A binder for this site on an ImmA/IrrE family metallo-endopeptidase from Lactobacillaceae had to complement a chemically mixed surface. Its strands and loops present aromatic and aliphatic side chains, which favor burial, next to charged groups, which need water or a polar partner. All structures were models, and every gain, loss or retention of binding was assessed by computation rather than measured.

Target sequence: MDDLMNFLCNYAFNHKIGYQLDPTKFTPNEPSFSNGTLRFVVINMNWKTKNEIPFQFAHEISHVLNGDVGINRFPVKPTLLKEEHAADKGAMKILLEYCDLNKIQISTAAQFMETFGIPNYPYDSVSEVINNFYGVKYDVDEEFLKN

Starting binder, a 76-residue minibinder: MTEEEFKRLIDAFNDYIADLMEELGLSPEGVEETLDLADEYIAEKGLPPEVASYAQLIVDIMRDALKDGKLKPLDN

In silico complex, binder last:
């Protein structure tokens, strides 16, 4: 938790994104948000499920990086919005970068989603993000390991 | 209230804020005036309590961030 959150704070800082990790103003059920126009991210540190907080942070960072102007609220229910799916994929890439830097092995979509409290998402889509991130590293071994 | 209704009302608020930022600019003074007008929007629109509470949370946090020098406009 602390190492991942520090990574995300540094990630935001390095991309000129302001952030506030707010422990008091949110209820446990109110989603985090960003303002893409002002490049500012506000994270509910009082969120009821603590292991989901880093994904919310990465998701809101991704909104700003994607140029999603205005106020972006972390979705509490499934959505069909392209901007939200792009932010989810960007968040997963940021978390995979953390895993790579810290030598955390990611083997499956299910393991990745369990580790970071990622919302219920189609496993094929998560696998695609993982495979694209690690890409060349695994293509040769996949062919060899087929039954 | 459904998530779709909540989102629609927050999107309307967001659209209003975006229009104000375009009109009033992104200087500290422009953003402060935008947030003051956002307070009036929340007070006047008769929003459902959970929507009004969340919109007000956004405004309050952004106002504090503005005072602390944490806000930067989107560039490039």

In the starting model, helix 1 of the binder ran past target Ile71 and Arg73, helix 3 lay across target Lys25, Phe26, Pro31, Phe33 and Phe40, and the C-terminal loop met target Thr37 to Phe40. Each variant was built on and compared with the reference, the best design up to that point.

## Variant 1: position 58

Changing isoleucine 58 to lysine in helix 3 was predicted to be deleterious. Ile58 had rested against target Phe33 and Ile71, whereas the lysine variant could not be placed on the target with confidence. A charged amine is costly to strip of water, and these nonpolar neighbors probably offered nothing in return. Ile58 was retained.

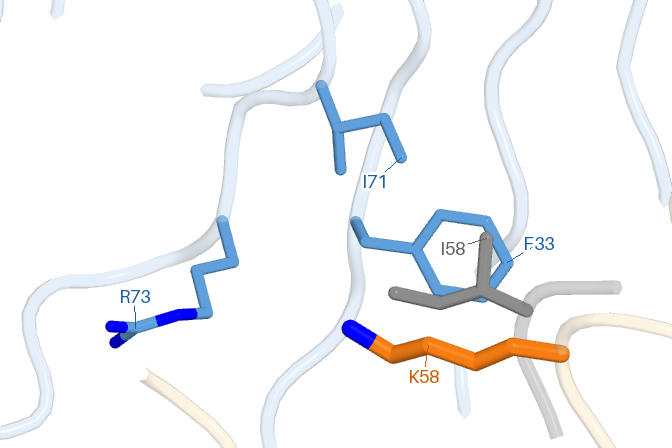
Isoleucine 58 to lysine, with the old side chain in gray, the new one in orange and target Phe33, Ile71 and Arg73 in blue. Dashes in these pictures mark polar contacts in a single prediction; the text follows the consensus of the predictions, so the two can differ.

## Variant 2: position 72

Substitution of lysine 72 to glutamate in the C-terminal loop was predicted to be neutral. The main chain of Lys72 had formed a hydrogen bond with that of target Leu38, while Glu72 made no persistent contact. Neither this bond nor the positive charge appeared essential, and the reference stood.

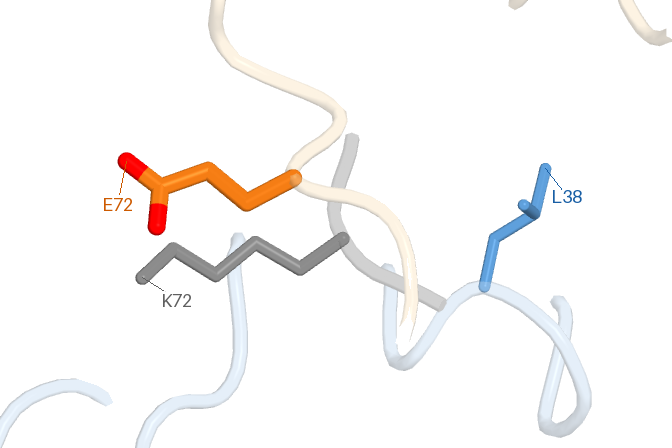
Lysine 72 to glutamate, shown with target Leu38.

## Variant 3: position 6

With phenylalanine 6 to tryptophan in helix 1, predicted affinity rose sharply. Phe6 had lain against target Arg73, but the larger indole met target Pro31, whose ring is a good stacking partner for aromatic groups.

The surroundings of target Arg73 also changed. Its salt bridge passed from binder Glu3 to Asp11, and binder Lys7 left target Leu81 to lie beside it, despite their shared positive charge. The gain may have reflected both the proline contact and this rearrangement. The Trp6 variant became the reference.

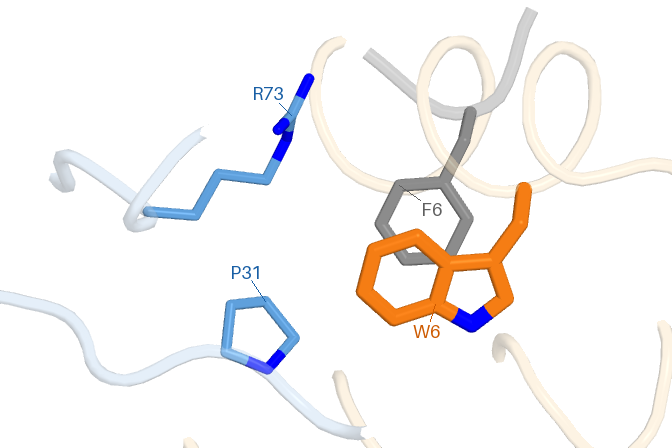
Phenylalanine 6 to tryptophan, shown with target Pro31 and Arg73.

## Variant 4: position 54

Converting tyrosine 54 to aspartate in helix 3 was expected to reduce affinity severely. Tyr54 had contacted target Phe26, Glu30 and Pro31 and hydrogen-bonded to the Pro31 backbone. With aspartate, no reliable binding arrangement emerged. The short carboxylate probably could not replace the ring or its hydrogen bond, and may have been repelled by target Glu30. Tyr54 was kept.

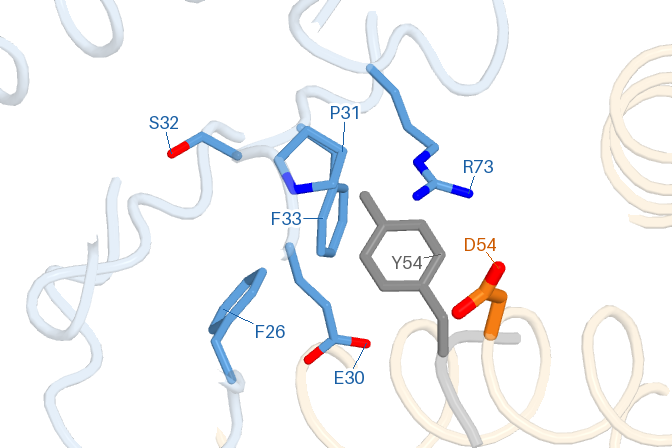
Tyrosine 54 to aspartate, shown with target Phe26, Glu30, Pro31, Ser32, Phe33 and Arg73.

## Variant 5: positions 53 and 65

Serine 53 to arginine and alanine 65 to leucine, both in helix 3, together left predicted affinity essentially unchanged. Ser53 had only grazed target Glu30. Arg53 formed a salt bridge with it, hydrogen-bonded to the backbone of target Lys25 and touched target Thr27. Leu65 met target Phe40, as alanine had.

Elsewhere, binder Asp64 paired with target Lys25, but binder Lys70 left target Phe40 and the main-chain bond from binder Lys72 was lost. Gains and losses may have cancelled, or the new polar contacts may have barely repaid their desolvation. Neither substitution was carried forward.

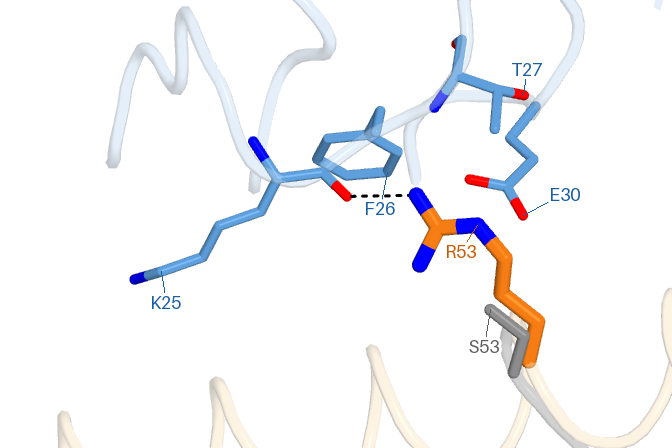
Serine 53 to arginine, shown with target Lys25, Phe26, Thr27 and Glu30.

## Variant 6: position 54

Tyrosine 54 to histidine was predicted to be damaging. His54 lay against target Phe33 and Arg73, giving up the tyrosine's contacts with target Phe26, Glu30 and Pro31, including the hydrogen bond. The binder shifted, and its Trp6 moved from target Pro31 toward Ile71 and Arg73. Imidazole can donate a hydrogen bond, but it probably lacked the reach of the phenol. The reference kept its tyrosine.

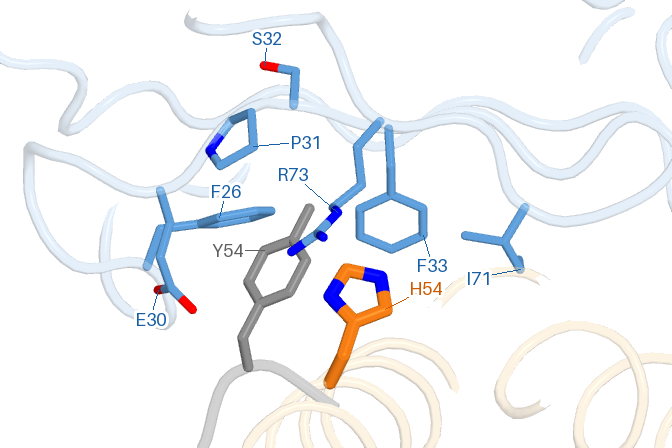
Tyrosine 54 to histidine, shown with target Phe26, Glu30, Pro31, Ser32, Phe33, Ile71 and Arg73.

## Variant 7: position 54

Predicted affinity fell with tyrosine 54 to phenylalanine, which removed only the hydroxyl. The ring left target Phe26, Glu30 and Pro31 for Phe33, Ile71 and Arg73. The binder again shifted, and its Trp6 again lost target Pro31. An aromatic ring alone was therefore insufficient, suggesting that the hydroxyl's bond to the target backbone helped hold the binder in register. The substitution was discarded.

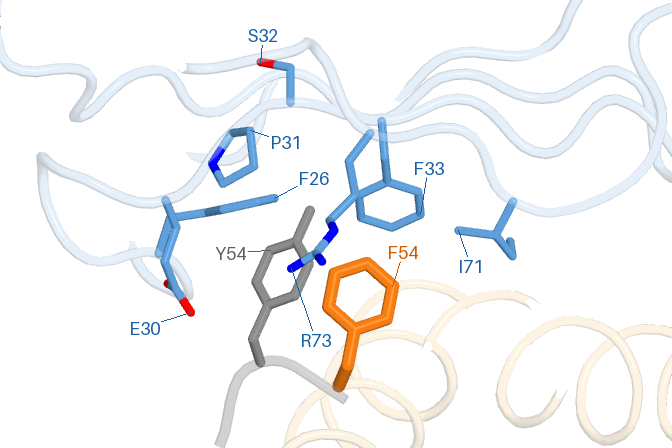
Tyrosine 54 to phenylalanine, shown with target Phe26, Glu30, Pro31, Ser32, Phe33, Ile71 and Arg73.

## Variant 8: positions 53 and 58

The combination of serine 53 to asparagine and isoleucine 58 to leucine was expected to reduce affinity. Asn53 made no lasting contact, where serine had brushed target Glu30. Leu58 met target Phe40 in place of Phe33 and Ile71, and the binder shifted, separating its Trp6 from target Pro31. Leucine's different branching may have fitted poorly, although its effect could not be separated from that of Asn53. Neither was adopted.

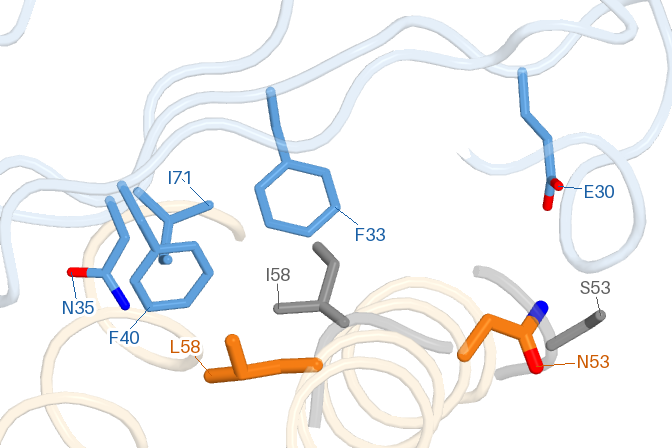
Isoleucine 58 to leucine and serine 53 to asparagine, shown with target Glu30, Phe33, Asn35, Phe40 and Ile71.

## Variant 9: position 14

Asparagine 14 to glutamate in helix 1 was predicted to be beneficial. Asn14 had touched target Ile71. The longer Glu14 preserved that contact and reached target Arg73, forming a salt bridge. Binder Trp6, Ile10 and Tyr54 also closed around this arginine, while binder Lys7 no longer pressed against it. The new charge pair may have contributed, as may the tighter enclosure and glutamate's greater helix propensity. This variant became the reference.

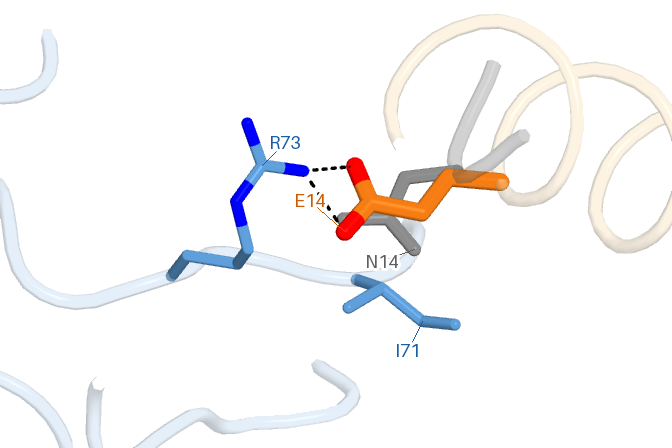
Asparagine 14 to glutamate, shown with target Ile71 and Arg73.

## Variant 10: position 14

Glutamate 14 to threonine was predicted to be tolerated, with no clear change. Thr14 stayed against target Ile71 but lacked the salt bridge to target Arg73, which also lost its contact with binder Trp6. Binder Lys70 gained a hydrogen bond to target Gln20, possibly in compensation. The salt bridge thus appeared dispensable, and charge pairing alone was unlikely to explain glutamate's advantage over asparagine. Glu14 remained in the reference.

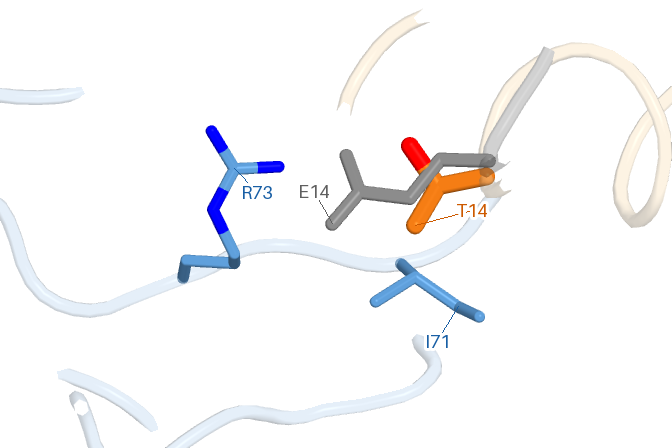
Glutamate 14 to threonine, shown with target Ile71 and Arg73.

## Variant 11: positions 31 and 58

Valine 31 to isoleucine in helix 2, combined with isoleucine 58 to methionine, was expected to enhance affinity. Val31 had scarcely reached target Leu38, whereas Ile31, one carbon larger, settled against it. In the current reference, Ile58 contacted only target Phe33, and the flexible, unbranched Met58 extended to target Ile71 as well. Both substitutions plausibly filled nonpolar gaps, but neither was tested alone. Both entered the reference.

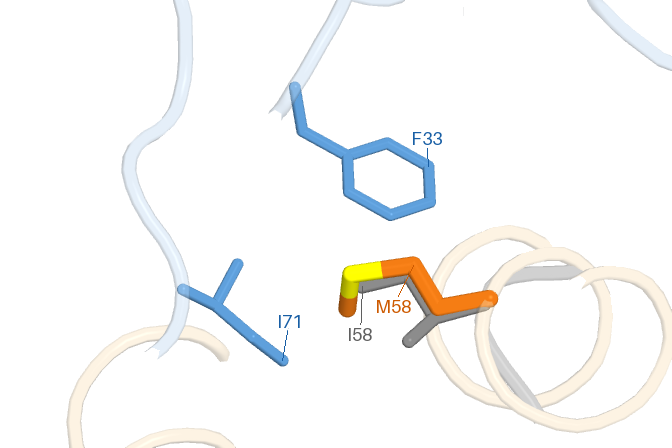
Isoleucine 58 to methionine, shown with target Phe33 and Ile71.

## Variant 12: position 11

Replacement in helix 1 of aspartate 11 to tyrosine was predicted to be deleterious. Asp11 had formed a salt bridge with target Arg73, and Tyr11 merely lay against that residue. Binder Lys7 was no longer near the arginine's charge, but this did not offset the loss. A carboxylate apparently served better here than an aromatic face, even with binder Glu14 still present. Asp11 was retained.

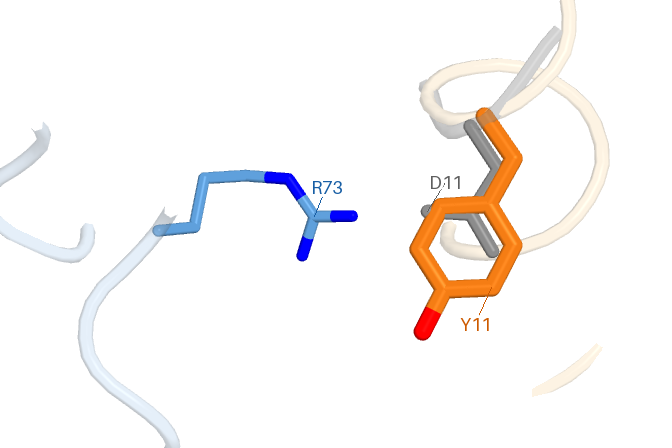
Aspartate 11 to tyrosine, shown with target Arg73.

## Variant 13: position 72

Predicted affinity held steady with lysine 72 to serine. In this reference, Lys72 lay along target Lys16 and Ile17 and formed the main-chain bond to target Leu38. Ser72 kept that bond, added one to the backbone of target Lys16 and touched target Arg39, while binder Leu74 gained a main-chain bond to target Thr37. As with glutamate, the side chain at this loop position seemed to matter little. The reference was unchanged.

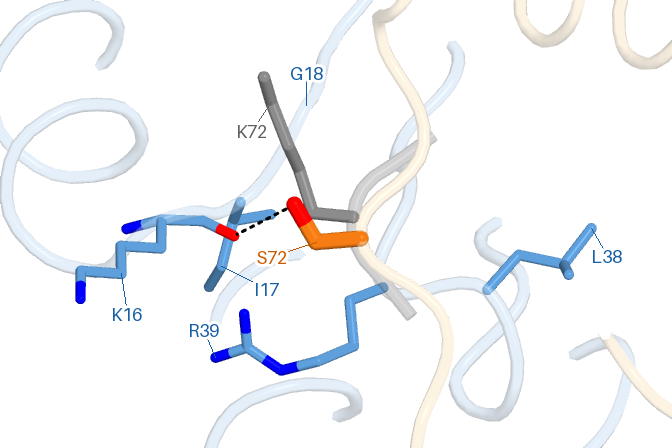
Lysine 72 to serine, shown with target Lys16, Ile17, Gly18, Leu38 and Arg39.

## Variant 14: positions 10 and 14

Isoleucine 10 to leucine with glutamate 14 to phenylalanine, both in helix 1, was predicted to be highly damaging. Both original residues had contacted target Arg73, Glu14 through a salt bridge. The binder now adopted a different orientation, with Leu10 against target Ile71 and Phe14 among target Leu38, Phe40 and Ile71. The phenyl ring may have favored this nonpolar patch at the expense of the original interface, although this pair alone could not establish the cause. Both substitutions were dropped.

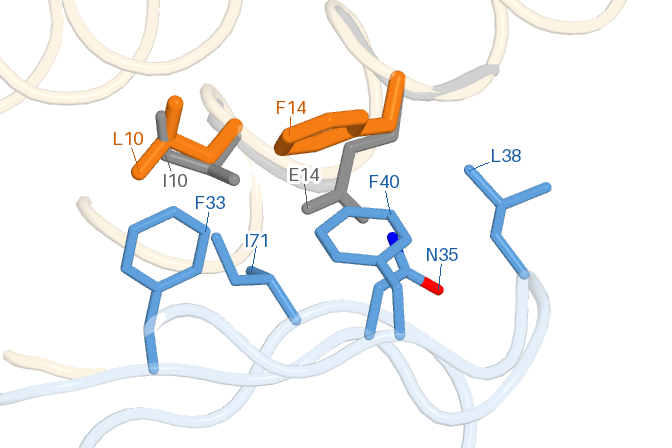
Glutamate 14 to phenylalanine and isoleucine 10 to leucine, with the old binder superimposed on the new pose, shown with target Phe33, Asn35, Leu38, Phe40 and Ile71.

## Variant 15: positions 10 and 73

For isoleucine 10 to tryptophan together with proline 73 to leucine in the binder's C-terminal loop, predicted affinity fell steeply. Trp10 met target Arg73, as isoleucine had, and binder Leu73 rested on target Leu38, which the proline had only skimmed. However, binder Trp6 lost target Pro31, and binder Asp11 lost its salt bridge. The bulky indole may have crowded its helix 1 neighbors, or removing proline may have loosened the loop. Neither change was kept.

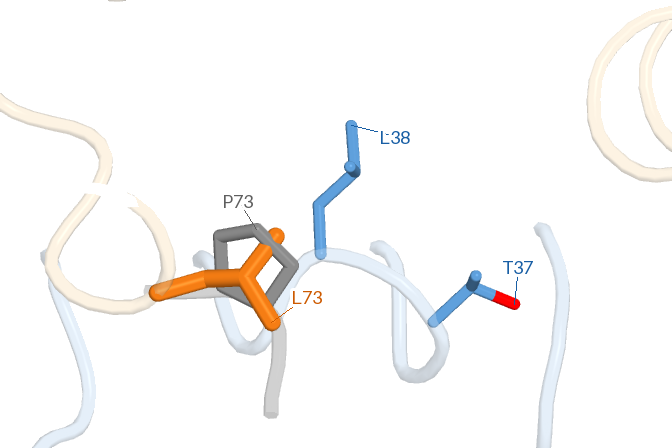
Proline 73 to leucine in the binder, shown with target Thr37 and Leu38.

## Variant 16: position 10

On its own, isoleucine 10 to leucine was predicted to be neutral. Leu10 preserved the contact with target Arg73, and binder Lys7 was no longer close to that charge. Either aliphatic isomer seemed adequate, so the large loss in variant 14 probably arose from Phe14, alone or in combination with Leu10. The reference kept Ile10.

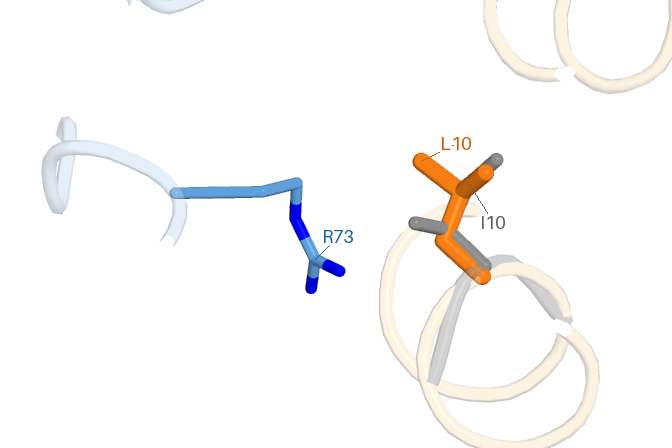
Isoleucine 10 to leucine, shown with target Arg73.

## Variant 17: positions 14 and 57

Glutamate 14 to leucine, paired with leucine 57 to glutamate in helix 3, was expected to reduce affinity greatly. Leu14 still touched target Ile71 and Arg73 but could not form the salt bridge, and binder Trp6, Ile10 and Tyr54 all lost contact with the arginine. Glu57 lay against target Lys25 and Phe26, as leucine had, without forming a salt bridge to the lysine.

Because threonine had been tolerated at position 14, the missing salt bridge was an unlikely sole cause. An unpaired carboxylate beside target Phe26 and the looser enclosure of target Arg73 may each have contributed. The reference stood.

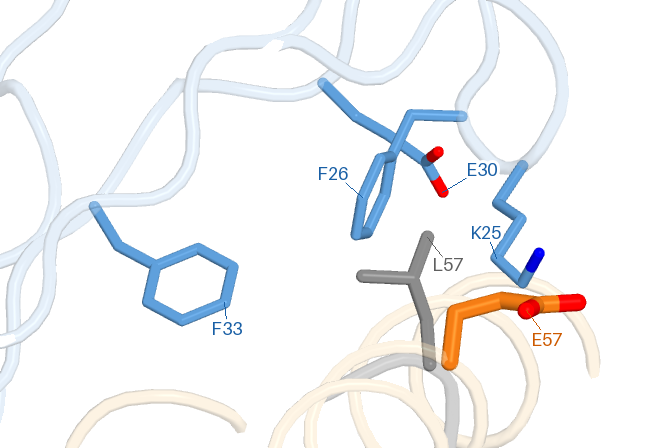
Leucine 57 to glutamate, shown with target Lys25, Phe26, Glu30 and Phe33.

## Variant 18: position 3

Shortening glutamate 3 to aspartate, near the start of helix 1, had no appreciable effect on predicted affinity. Glu3 had formed a salt bridge with target Lys77, which Asp3 hardly reached. This peripheral pair probably contributed little, as is common for solvent-exposed charges. Glu3 was retained.

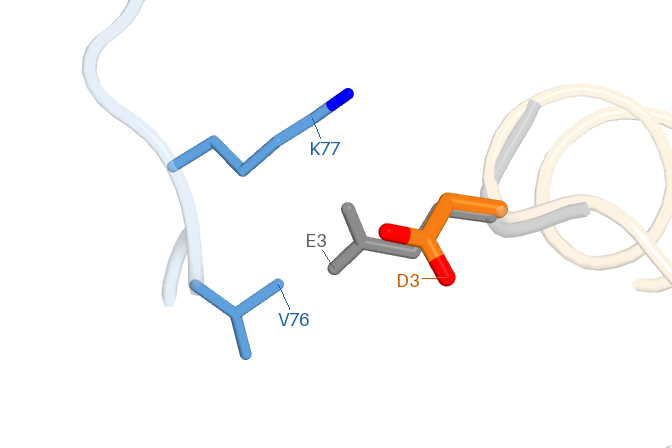
Glutamate 3 to aspartate, shown with target Val76 and Lys77.

## Final design and site preferences

The best design overall was variant 11, which carried phenylalanine 6 to tryptophan, asparagine 14 to glutamate, valine 31 to isoleucine and isoleucine 58 to methionine. Its interface was modelled with confidence, and its predicted affinity was far above that of the starting binder.

Final sequence: MTEEEWKRLIDAFEDYIADLMEELGLSPEGIEETLDLADEYIAEKGLPPEVASYAQLMVDIMRDALKDGKLKPLDN

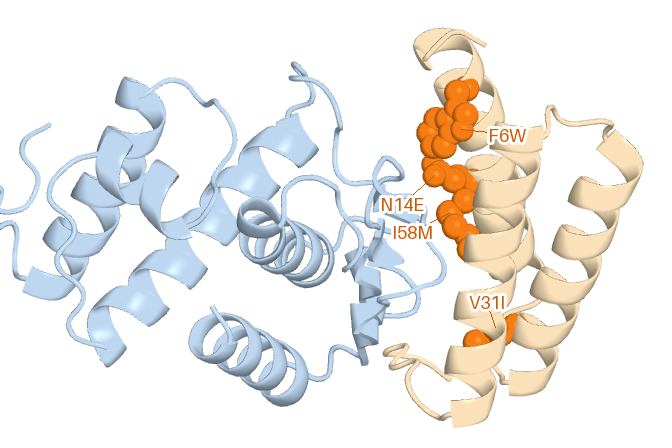
The final complex, with the target in pale blue, the binder in pale orange and the side chains that differ from the start as orange spheres.

The predictions favored two aromatic binder residues at target Pro31: tryptophan at position 6 and tyrosine at position 54, the latter hydrogen-bonded to the target backbone. Around target Arg73, they favored aspartate at binder position 11, a medium-sized aliphatic residue at 10, and glutamate or threonine at 14. Nonpolar side chains suited the rest of the core, with binder Met58 against target Phe33 and Ile71 and binder Ile31 against target Leu38, favored as a pair. Binder Leu57 and Ile61 covered target Phe26, although neither was varied alone. Positions 3 and 72 tolerated the changes tried.

The predictions argued against lysine at binder position 58, tyrosine at 11 and every tested replacement of Tyr54. With less certainty, because they appeared only in pairs, they also disfavored phenylalanine or leucine at 14, tryptophan at 10, glutamate at 57 and leucine at 58. Above all, they favored preserving the binder's register on target Pro31 and Arg73 over adding polar contacts at the rim.